# What a Thioesterase Surface Asks of a Small Binder

The surface covered here is a shallow, mostly greasy patch. An exposed strand runs through it, a helix lies alongside, and several loops close the edges. Acidic, basic and polar side chains are scattered among the hydrophobic ones. It belongs to a thioesterase from Alphaproteobacteria, one of a class of enzymes that cut thioester bonds.

Target sequence: MMGHMNIQFYGSCVSKAMKHMFSTIGFTPDFVKKVQKGFAAVDQQTKFCGELLAGDIMHMESAVIDYTSKSLTIHHRLINSATGALSYETKVTALHFDMKARKAIAFDEETLKVLQSVKIQEIAA

The binder is a 64-residue minibinder with two helices and two strands.

Starting binder: MDLERILETLERLSNKNVVKFGMVELNGKVYEFGAERISDDKARRRFRERARRFFRRVAEALEA

Predicted structure:
């Protein structure tokens, strides 16, 4: 029995991918909890390119494609692993955020150096 | 399931500094494996072997 993946499924995939990406720049869940500084998504540009079915094997490709003193933008591509077809892609901009003060804050120098070292133009098609 | 084709697709290098992880939906649950920055052949081979091991266990579980 075959069913299509719904829009909430794609959102859950992006949530997992964002968590992984934050961790790659030092913002693991434990670190965020300890320091009370994390991220708030403020913009998302999405393209639906093809369906995924229940039981499909898939993979996410994610990369930092831009940043400012207080924000970063991540490109995510969700791919059907059996066919190689692009199913969904999105570019999410998130603010670096102080959870106590409830405002956007600048990245520290160590984080900016990581962002500079990993940033790419965009993930190639 | 054509495991070798799936593995070739999963391990393809797109760009330097791209992070990959895999997923499959089974019985209403989403299982993920391996988040890794795929930047060279060594990282690619590690990711591929984790994927192969994961899919082998999934196949065994479904046949049990």
């Amino acid at each position: 029995m075959m069913g299509h993946m719904n829009i909430q499924f794609y959102g859950s995939c992006v949530s997992k991918a964002m968590k992984h990406m934050f961790s790659t720049i030092g913002f693991t869940p434990d670190f965020v909890k300890k320091v009370q500084k994390g991220f708030a998504a403020v913009d998302q540009q999405t393209k639906f390119c093809g369906e995924l079915l229940a039981g499909d094997i898939m993979h996410m490709e994610s990369a930092v494609i831009d940043y400012t003193s207080k924000s970063l933008t991540i490109h995510h591509r969700l791919i059907n692993s059996a066919t190689g077809a692009l199913s969904y892609e999105t570019k999410v901009t998130a603010l670096h955020f102080d959870m106590k003060a409830r405002k956007a804050i600048a990245f520290d120098e160590e984080t900016l150096k990581v962002l500079q070292s990993v940033k790419i133009q965009e993930i190639a098609a | 399931m054509d495991l070798e084709r799936i593995l070739e697709t999963l391990e393809r290098l797109s760009n330097k500094n791209v992070v990959k992880f895999g997923m499959v939906e089974l019985n209403g649950k989403v299982y993920e494996f391996g988040a890794e920055r795929i930047s060279d052949d060594k990282a690619r081979r590690r990711f591929r072997e984790r994927a192969r091991r994961f899919f082998r266990r999934v196949a065994e579980a479904l046949e049990a």

In the starting model, the binder's first strand pairs with target residues Met58 to Ser62. Its Phe21 and Met23 reach toward the target helix around Cys13, Ala17 and His20, while Ile6 and Thr9, on the first helix, meet the loop around Ser81. Both the structures and the binding outcomes below are computed from predicted interfaces; none has been measured.

Each candidate changes the working design, which is replaced only when a candidate is predicted to beat it.

## Val19→Ala / Phe55→Trp

Val19, on the binder's first strand, packs against target Met21, and its backbone hydrogen-bonds with Ser62. Phe55, on the second helix, covers Ile57.

From what the model says, Val19→Ala/Phe55→Trp likely diminishes binding, so the working design stays. No reliable pose emerges for the pair. Alanine's smaller side chain may leave Met21 poorly covered, though the tryptophan could also be at fault.

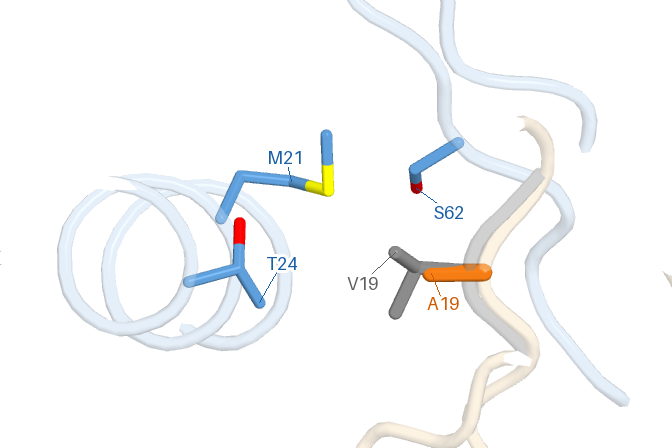
Val19→Ala beside target Met21, Thr24 and Ser62, with the old side chain in gray, the new one in orange and the target in blue. Each close-up shows one of several predicted models, with close polar atoms joined by dashes; some don't hold up in repeat predictions, and the text doesn't count them.

## Arg5→Tyr / Gly22→Gln

Arg5 lies on the first helix and only grazes target Ser81 and Ala82. Gly22, in the first strand, comes just as lightly near Met58 and His59.

Arg5→Tyr/Gly22→Gln — predicted call: much worse. The working design is kept. The model can't place this candidate with confidence. Glutamine may crowd a strand position where glycine has no side chain at all.

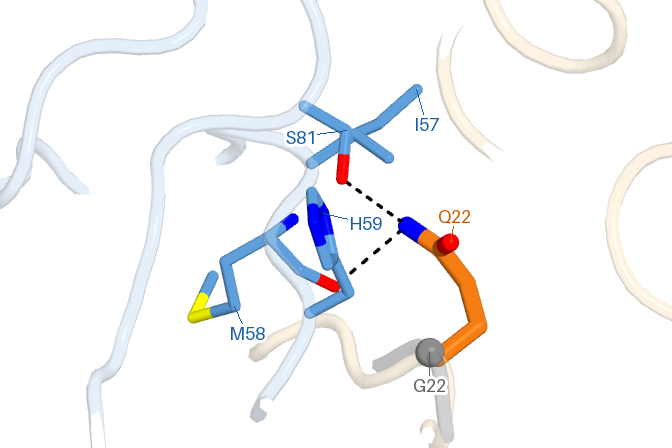
Gly22→Gln near target Ile57, Met58, His59 and Ser81.

## Met1→Glu / Arg5→Ser / Phe21→Leu / Met23→Ala

Met1 packs on target Ile57, and Arg5 skims Ser81 and Ala82. Phe21 covers Lys16, Ala17, His20 and Met60, while Met23 covers Cys13 and Met58. Both strand residues also pair through their backbones.

Against the target, this four-mutation variant is predicted to perform far worse than the running best, which remains in place. Its binding pose is unresolved. Trimming two large hydrophobic side chains probably hurts, but the four changes can't be separated.

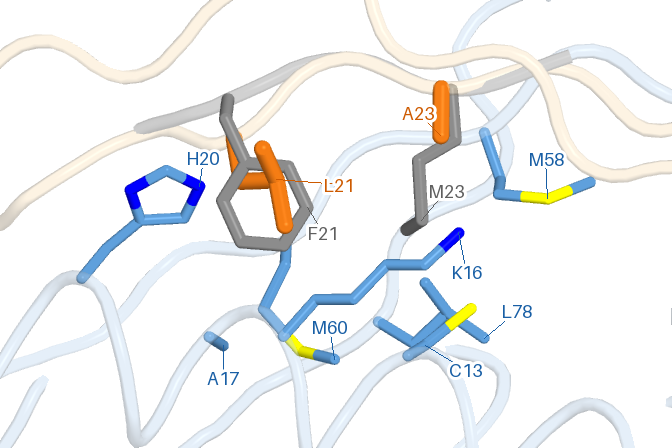
Phe21→Leu and Met23→Ala facing target Cys13, Lys16, Ala17, His20, Met58, Met60 and Leu78.

## Thr9→Tyr / Val30→Phe

Thr9 packs on target Ser81 and hydrogen-bonds to its backbone. Val30, on the second strand, packs on Phe9 and Lys16.

Put simply, Thr9→Tyr/Val30→Phe is predicted to make this binder stick to the target less tightly, and the working design carries on unchanged. The predicted pose is too uncertain to read. Both new side chains are much bulkier, so a poor fit is plausible at either site.

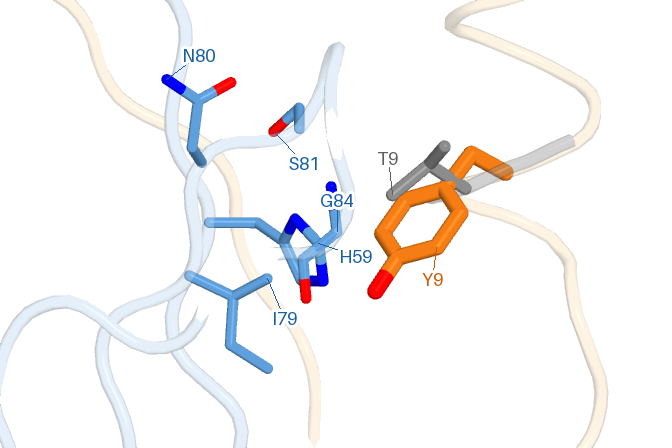
Thr9→Tyr near target His59, Ile79, Asn80, Ser81 and Gly84.

## Ile6→Pro / Asn15→Leu / Val24→Pro / Glu25→Lys

Ile6 packs on target Ile57, Ser81 and Ala82. Asn15 touches Ile120, Val24 covers Ile57, and Glu25 rests on Met5.

From what the model says, this combination likely diminishes binding by a wide margin; the working design stands. No dependable contacts can be listed. Proline fits poorly within helices and strands, and here one lands in each, which may disturb the binder's own fold.

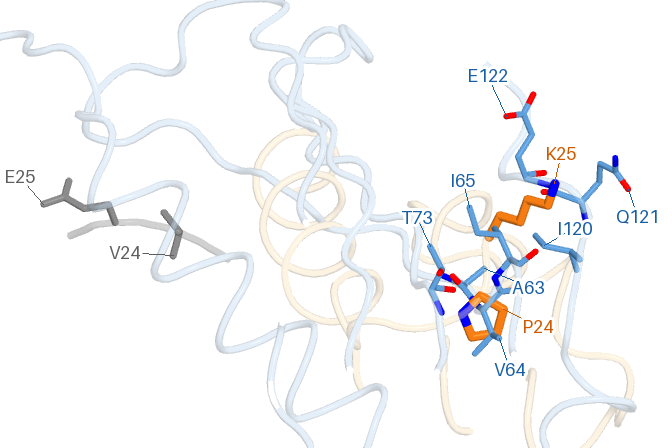
Val24→Pro and Glu25→Lys, laid onto the earlier design's pose, near target Ala63, Val64, Ile65, Thr73, Ile120, Gln121 and Glu122.

## Lys20→Phe / Glu25→Asp

Lys20 forms a salt bridge with target Glu61. Glu25 packs on Met5.

Lys20→Phe/Glu25→Asp — predicted call: no difference. Without a gain, it isn't carried forward. The binder shifts: Phe20 now packs on Cys13 and Met60, while Asp25 only brushes Ala54. Leu13 and Val18 pick up His59, but Met1 and Ile6 lose Ile57. New hydrophobic contacts may offset the lost salt bridge.

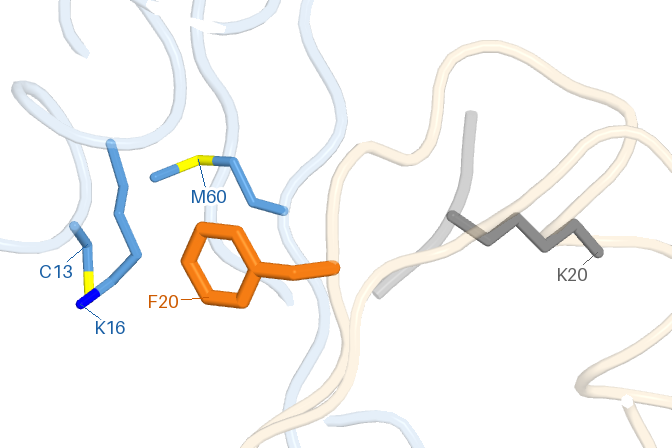
Lys20→Phe near target Cys13, Lys16 and Met60, with the old binder laid onto the new pose.

## Val24→Ala / Glu32→Tyr

Val24 covers target Ile57 from the first strand. Glu32, on the second, hydrogen-bonds to His20.

Against the target, the Val24→Ala/Glu32→Tyr variant is predicted to perform far worse than the running best, so nothing changes in the working design. The model settles on no clear arrangement. Alanine offers Ile57 less hydrophobic cover, which may contribute, as may the loss of Glu32.

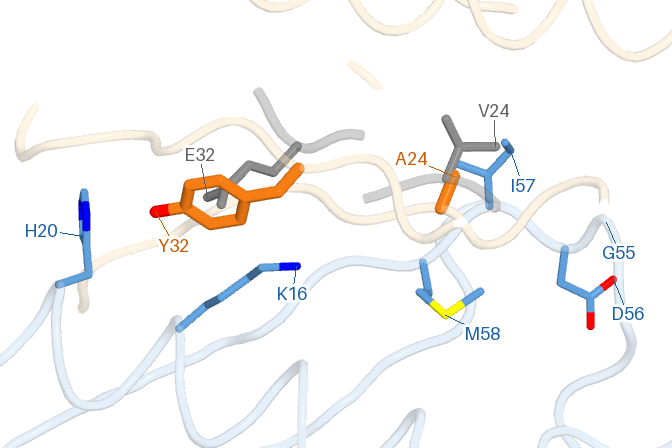
Val24→Ala and Glu32→Tyr near target Lys16, His20, Gly55, Asp56, Ile57 and Met58.

## Ile6→Glu / Arg12→Ala

Ile6 packs on target Ile57, Ser81 and Ala82. Arg12, further along the same helix, has no lasting contact with the target.

Put simply, Ile6→Glu/Arg12→Ala is predicted to make this binder stick to the target much less tightly. The working design is retained. The new contacts can't be trusted, but a charged glutamate is probably a poor replacement for isoleucine against Ile57.

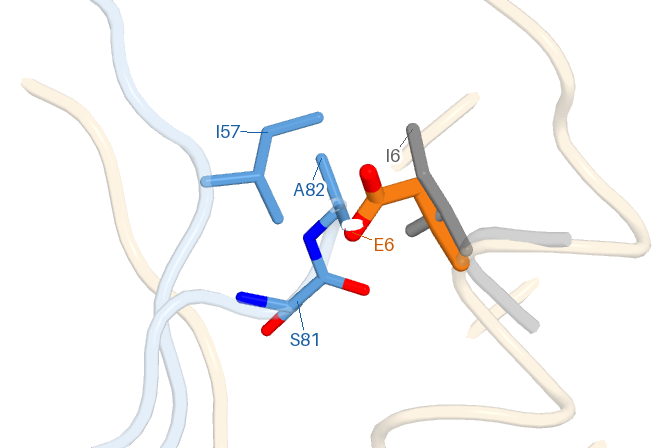
Ile6→Glu, laid onto the earlier design's pose, near target Ile57, Ser81 and Ala82.

## Val18→Tyr / Phe21→Met

Val18, in the loop before the first strand, packs on target Glu61 and Ile123. Phe21 covers Lys16, Ala17, His20 and Met60.

From what the model says, Val18→Tyr/Phe21→Met likely diminishes binding, and the working design holds. Yet Tyr18 gains several contacts, including Ile120 and a hydrogen bond to His75. Met21 keeps its backbone pairing but loses Lys16, and Asn17 gives up its hydrogen bond to the backbone of Ser117. Those losses may outweigh the tyrosine's gains.

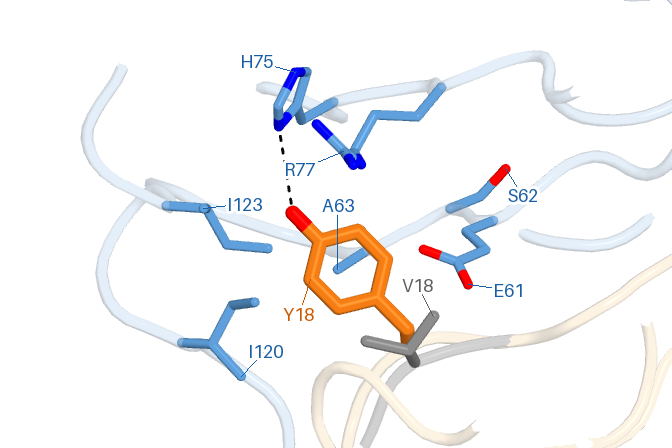
Val18→Tyr near target Glu61, Ser62, Ala63, His75, Arg77, Ile120 and Ile123.

## Ile6→Leu / Val18→Phe / Met23→Tyr / Ala35→Arg

Ile6 covers target Ile57, Val18 touches Glu61 and Ile123, Met23 packs on Cys13 and Met58, and Ala35 sits against His20 from a loop.

This quartet — predicted call: much worse. The working design is unchanged. No trustworthy pose is available to show why. Three of the new side chains are considerably larger, so crowding is a reasonable suspicion.

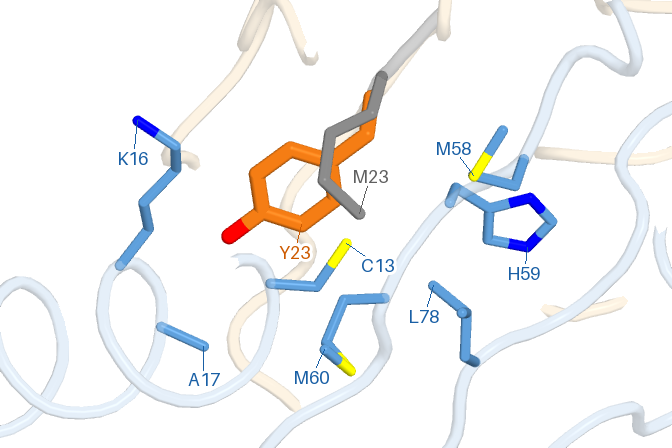
Met23→Tyr near target Cys13, Lys16, Ala17, Met58, His59, Met60 and Leu78.

## Ile6→Leu / Asn17→Tyr

Ile6 again covers target Ile57, Ser81 and Ala82. Asn17 hydrogen-bonds to the backbone of Ser117 and packs on Val118 and Ile120.

Against the target, the Ile6→Leu/Asn17→Tyr variant is predicted to perform far worse than the running best, which is kept. The interface can't be modelled with confidence. Tyrosine may be too large for asparagine's place, though the leucine isn't cleared of blame.

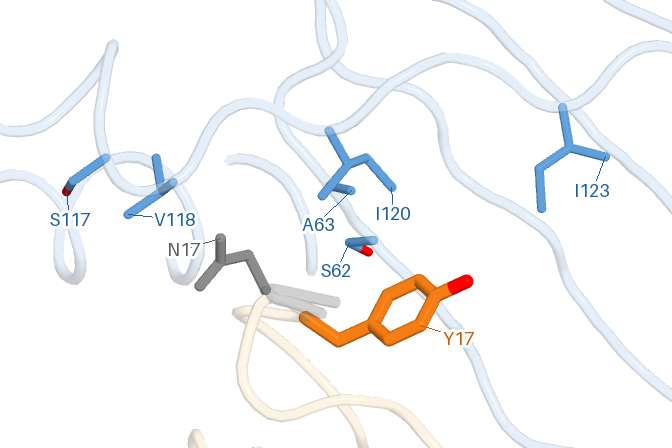
Asn17→Tyr near target Ser62, Ala63, Ser117, Val118, Ile120 and Ile123.

## Arg5→Phe / Val19→Pro

Arg5 skims target Ser81 and Ala82. Val19 packs on Met21 and pairs with Ser62 through its backbone.

Put simply, Arg5→Phe/Val19→Pro is predicted to make this binder stick to the target much less tightly, leaving the working design as it was. The pose is unclear. Proline's restricted backbone is ill suited to strand pairing, a likely problem beside Ser62.

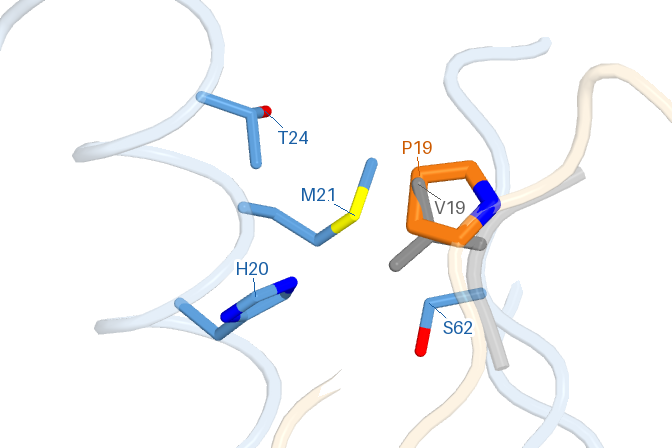
Val19→Pro near target His20, Met21, Thr24 and Ser62.

## Lys20→Glu / Ala35→Gln

Lys20 forms a salt bridge with target Glu61. Ala35 packs on His20.

From what the model says, Lys20→Glu/Ala35→Gln likely diminishes binding, again by a wide margin, and the working design remains. No firm pose comes out. Glutamate would bring a second negative charge toward Glu61, a probable source of repulsion.

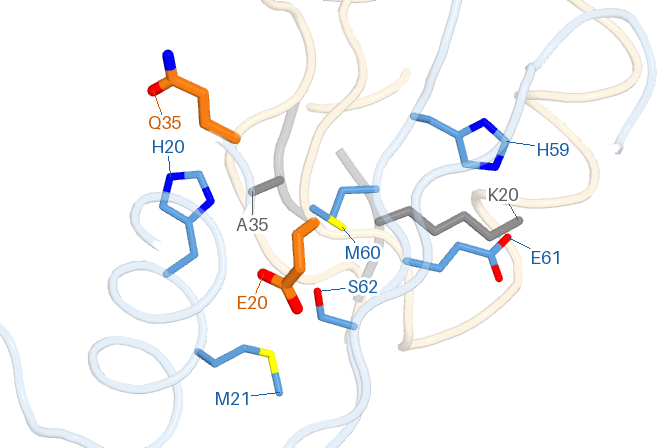
Lys20→Glu and Ala35→Gln near target His20, Met21, His59, Met60, Glu61 and Ser62.

## Val30→Thr / Ala35→Pro

Val30 packs on target Phe9 and Lys16. Ala35 packs on His20.

Val30→Thr/Ala35→Pro — predicted call: better. This candidate becomes the working design. Pro35 still packs on His20, while Thr30 only lightly meets Phe9 and Lys16. The contacts don't explain the gain; proline may help by stiffening its loop.

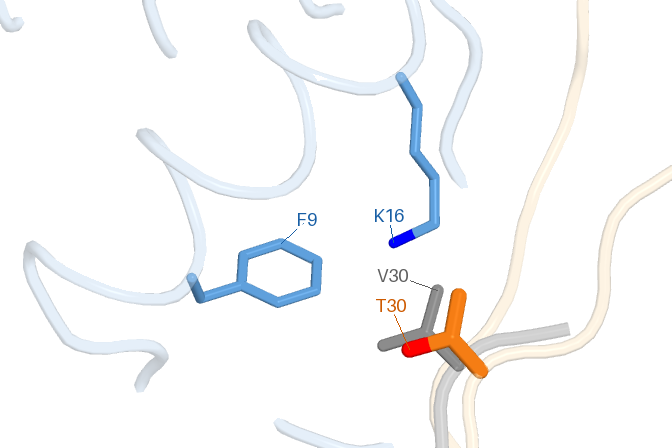
Val30→Thr near target Phe9 and Lys16.

## Leu10→Met / Val19→Leu

Leu10, on the first helix, packs on target His59. Val19 still covers Met21 and pairs with Ser62.

Against the target, the Leu10→Met/Val19→Leu variant is predicted to perform far better than the running best and takes its place. Leu19 keeps the backbone pairing and now covers His20, Met21 and Thr24; Met10 adds Ser81 to His59. The longer leucine probably fills the surface better, but Met10 may share the credit.

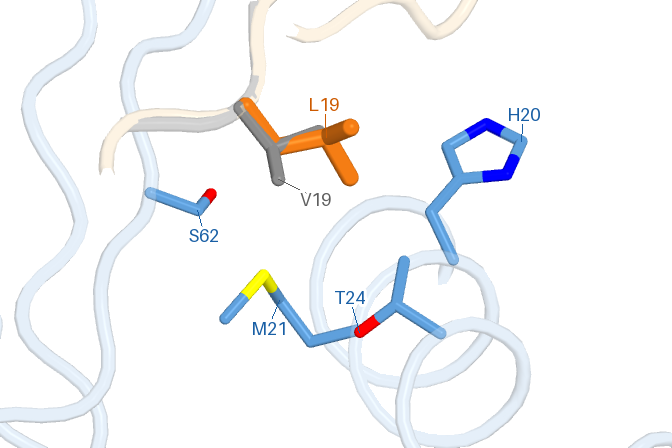
Val19→Leu near target His20, Met21, Thr24 and Ser62.

## Leu3→Ala / Leu13→Asn / Glu25→Val / Ser39→Arg

Leu3 and Ser39 have no steady contact with the target. Leu13 packs on Ala124. Glu25 packs on Met5 and Phe9, with its backbone paired to Gly55.

Put simply, this set is predicted to make the binder stick to the target more tightly, and it becomes the new working design. Val25 keeps all of Glu25's contacts, and Asn13 moves to Glu61. Arg5 and Glu32 each lose a hydrogen bond. Valine probably suits greasy Met5 and Phe9 better than glutamate, though the four effects aren't separated.

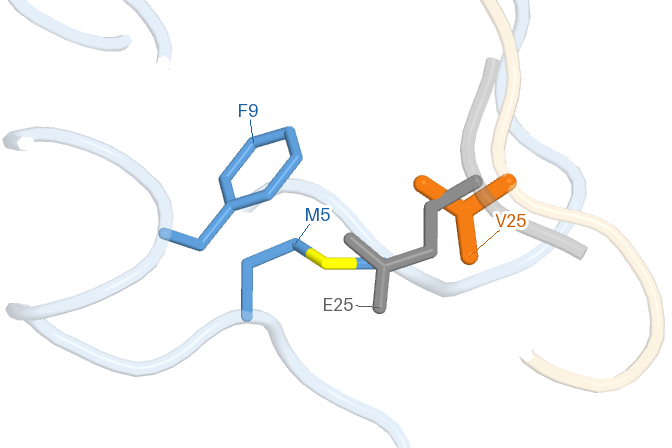
Glu25→Val near target Met5 and Phe9.

## Arg12→Asn / Pro35→Asn

Arg12 passes close to target Gly84 without settling there. Pro35 packs on His20.

From what the model says, Arg12→Asn/Pro35→Asn likely diminishes binding, and strongly, so the working design is not replaced. Asn35 keeps His20 and even adds a hydrogen bond to it, while Arg37 loses Thr24. That small loss hardly explains so large a drop; losing proline's stiffness may matter.

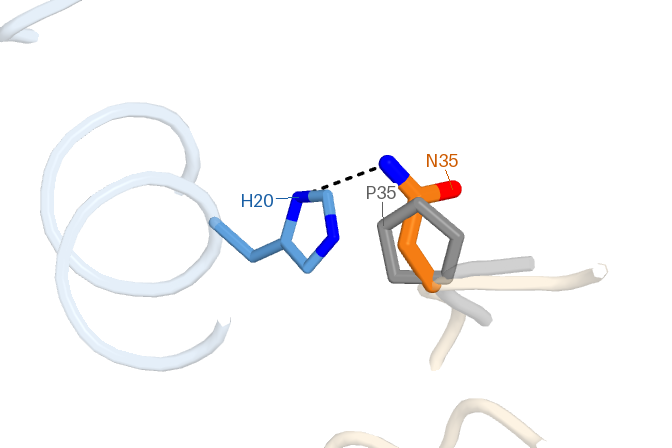
Pro35→Asn near target His20.

## The final design

The best design overall is the one carrying Leu3→Ala, Leu10→Met, Leu13→Asn, Val19→Leu, Glu25→Val, Val30→Thr, Ala35→Pro and Ser39→Arg. It is predicted to bind far better than the starting binder.

Final binder: MDAERILETMERNSNKNVLKFGMVVLNGKTYEFGPERIRDDKARRRFRERARRFFRRVAEALEA

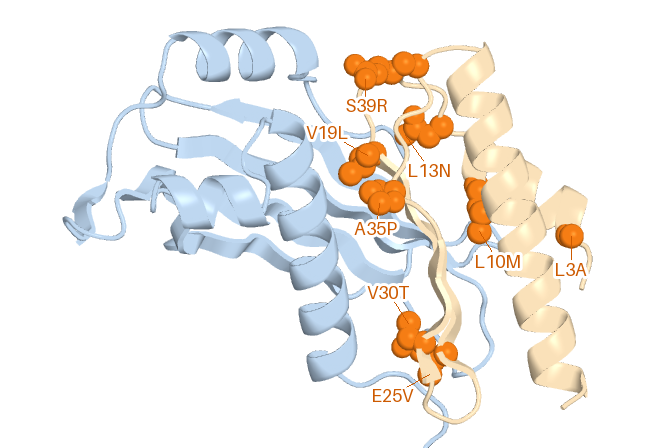
The whole final complex, with the target in pale blue, the binder in pale orange and the side chains that differ from the start as orange spheres.

## What this target wants from a binder

The predictions favor a hydrophobic first strand that stays paired with the target's own strand. Position 19 gives the clearest trend: leucine is favored over valine, while alanine and proline fare worse, though always alongside other changes. Phe21 and Met23 are best kept, since every candidate that replaces them is predicted to lose ground. Val24 covers Ile57, and valine at 25 suits Met5 and Phe9.

On the first helix, Ile6 is worth keeping against Ile57; proline, glutamate and leucine all appear only in losing combinations. Thr9 reaches the backbone of Ser81, and Asn17 does the same for the 117–118 stretch, so compact polar side chains look right at both.

Charge matters at the edges. Lys20 answers Glu61, and in the final model Glu32 forms a salt bridge with Lys16. Phenylalanine at 20 seems tolerable, but glutamate looks risky. Proline is the favored choice at 35, beside His20.

What to avoid, then, is proline within the pairing strand or first helix, acidic side chains facing Glu61 or Ile57, and extra bulk where the fit is already close. Most mutations were tried in groups, so these are leanings, not isolated effects.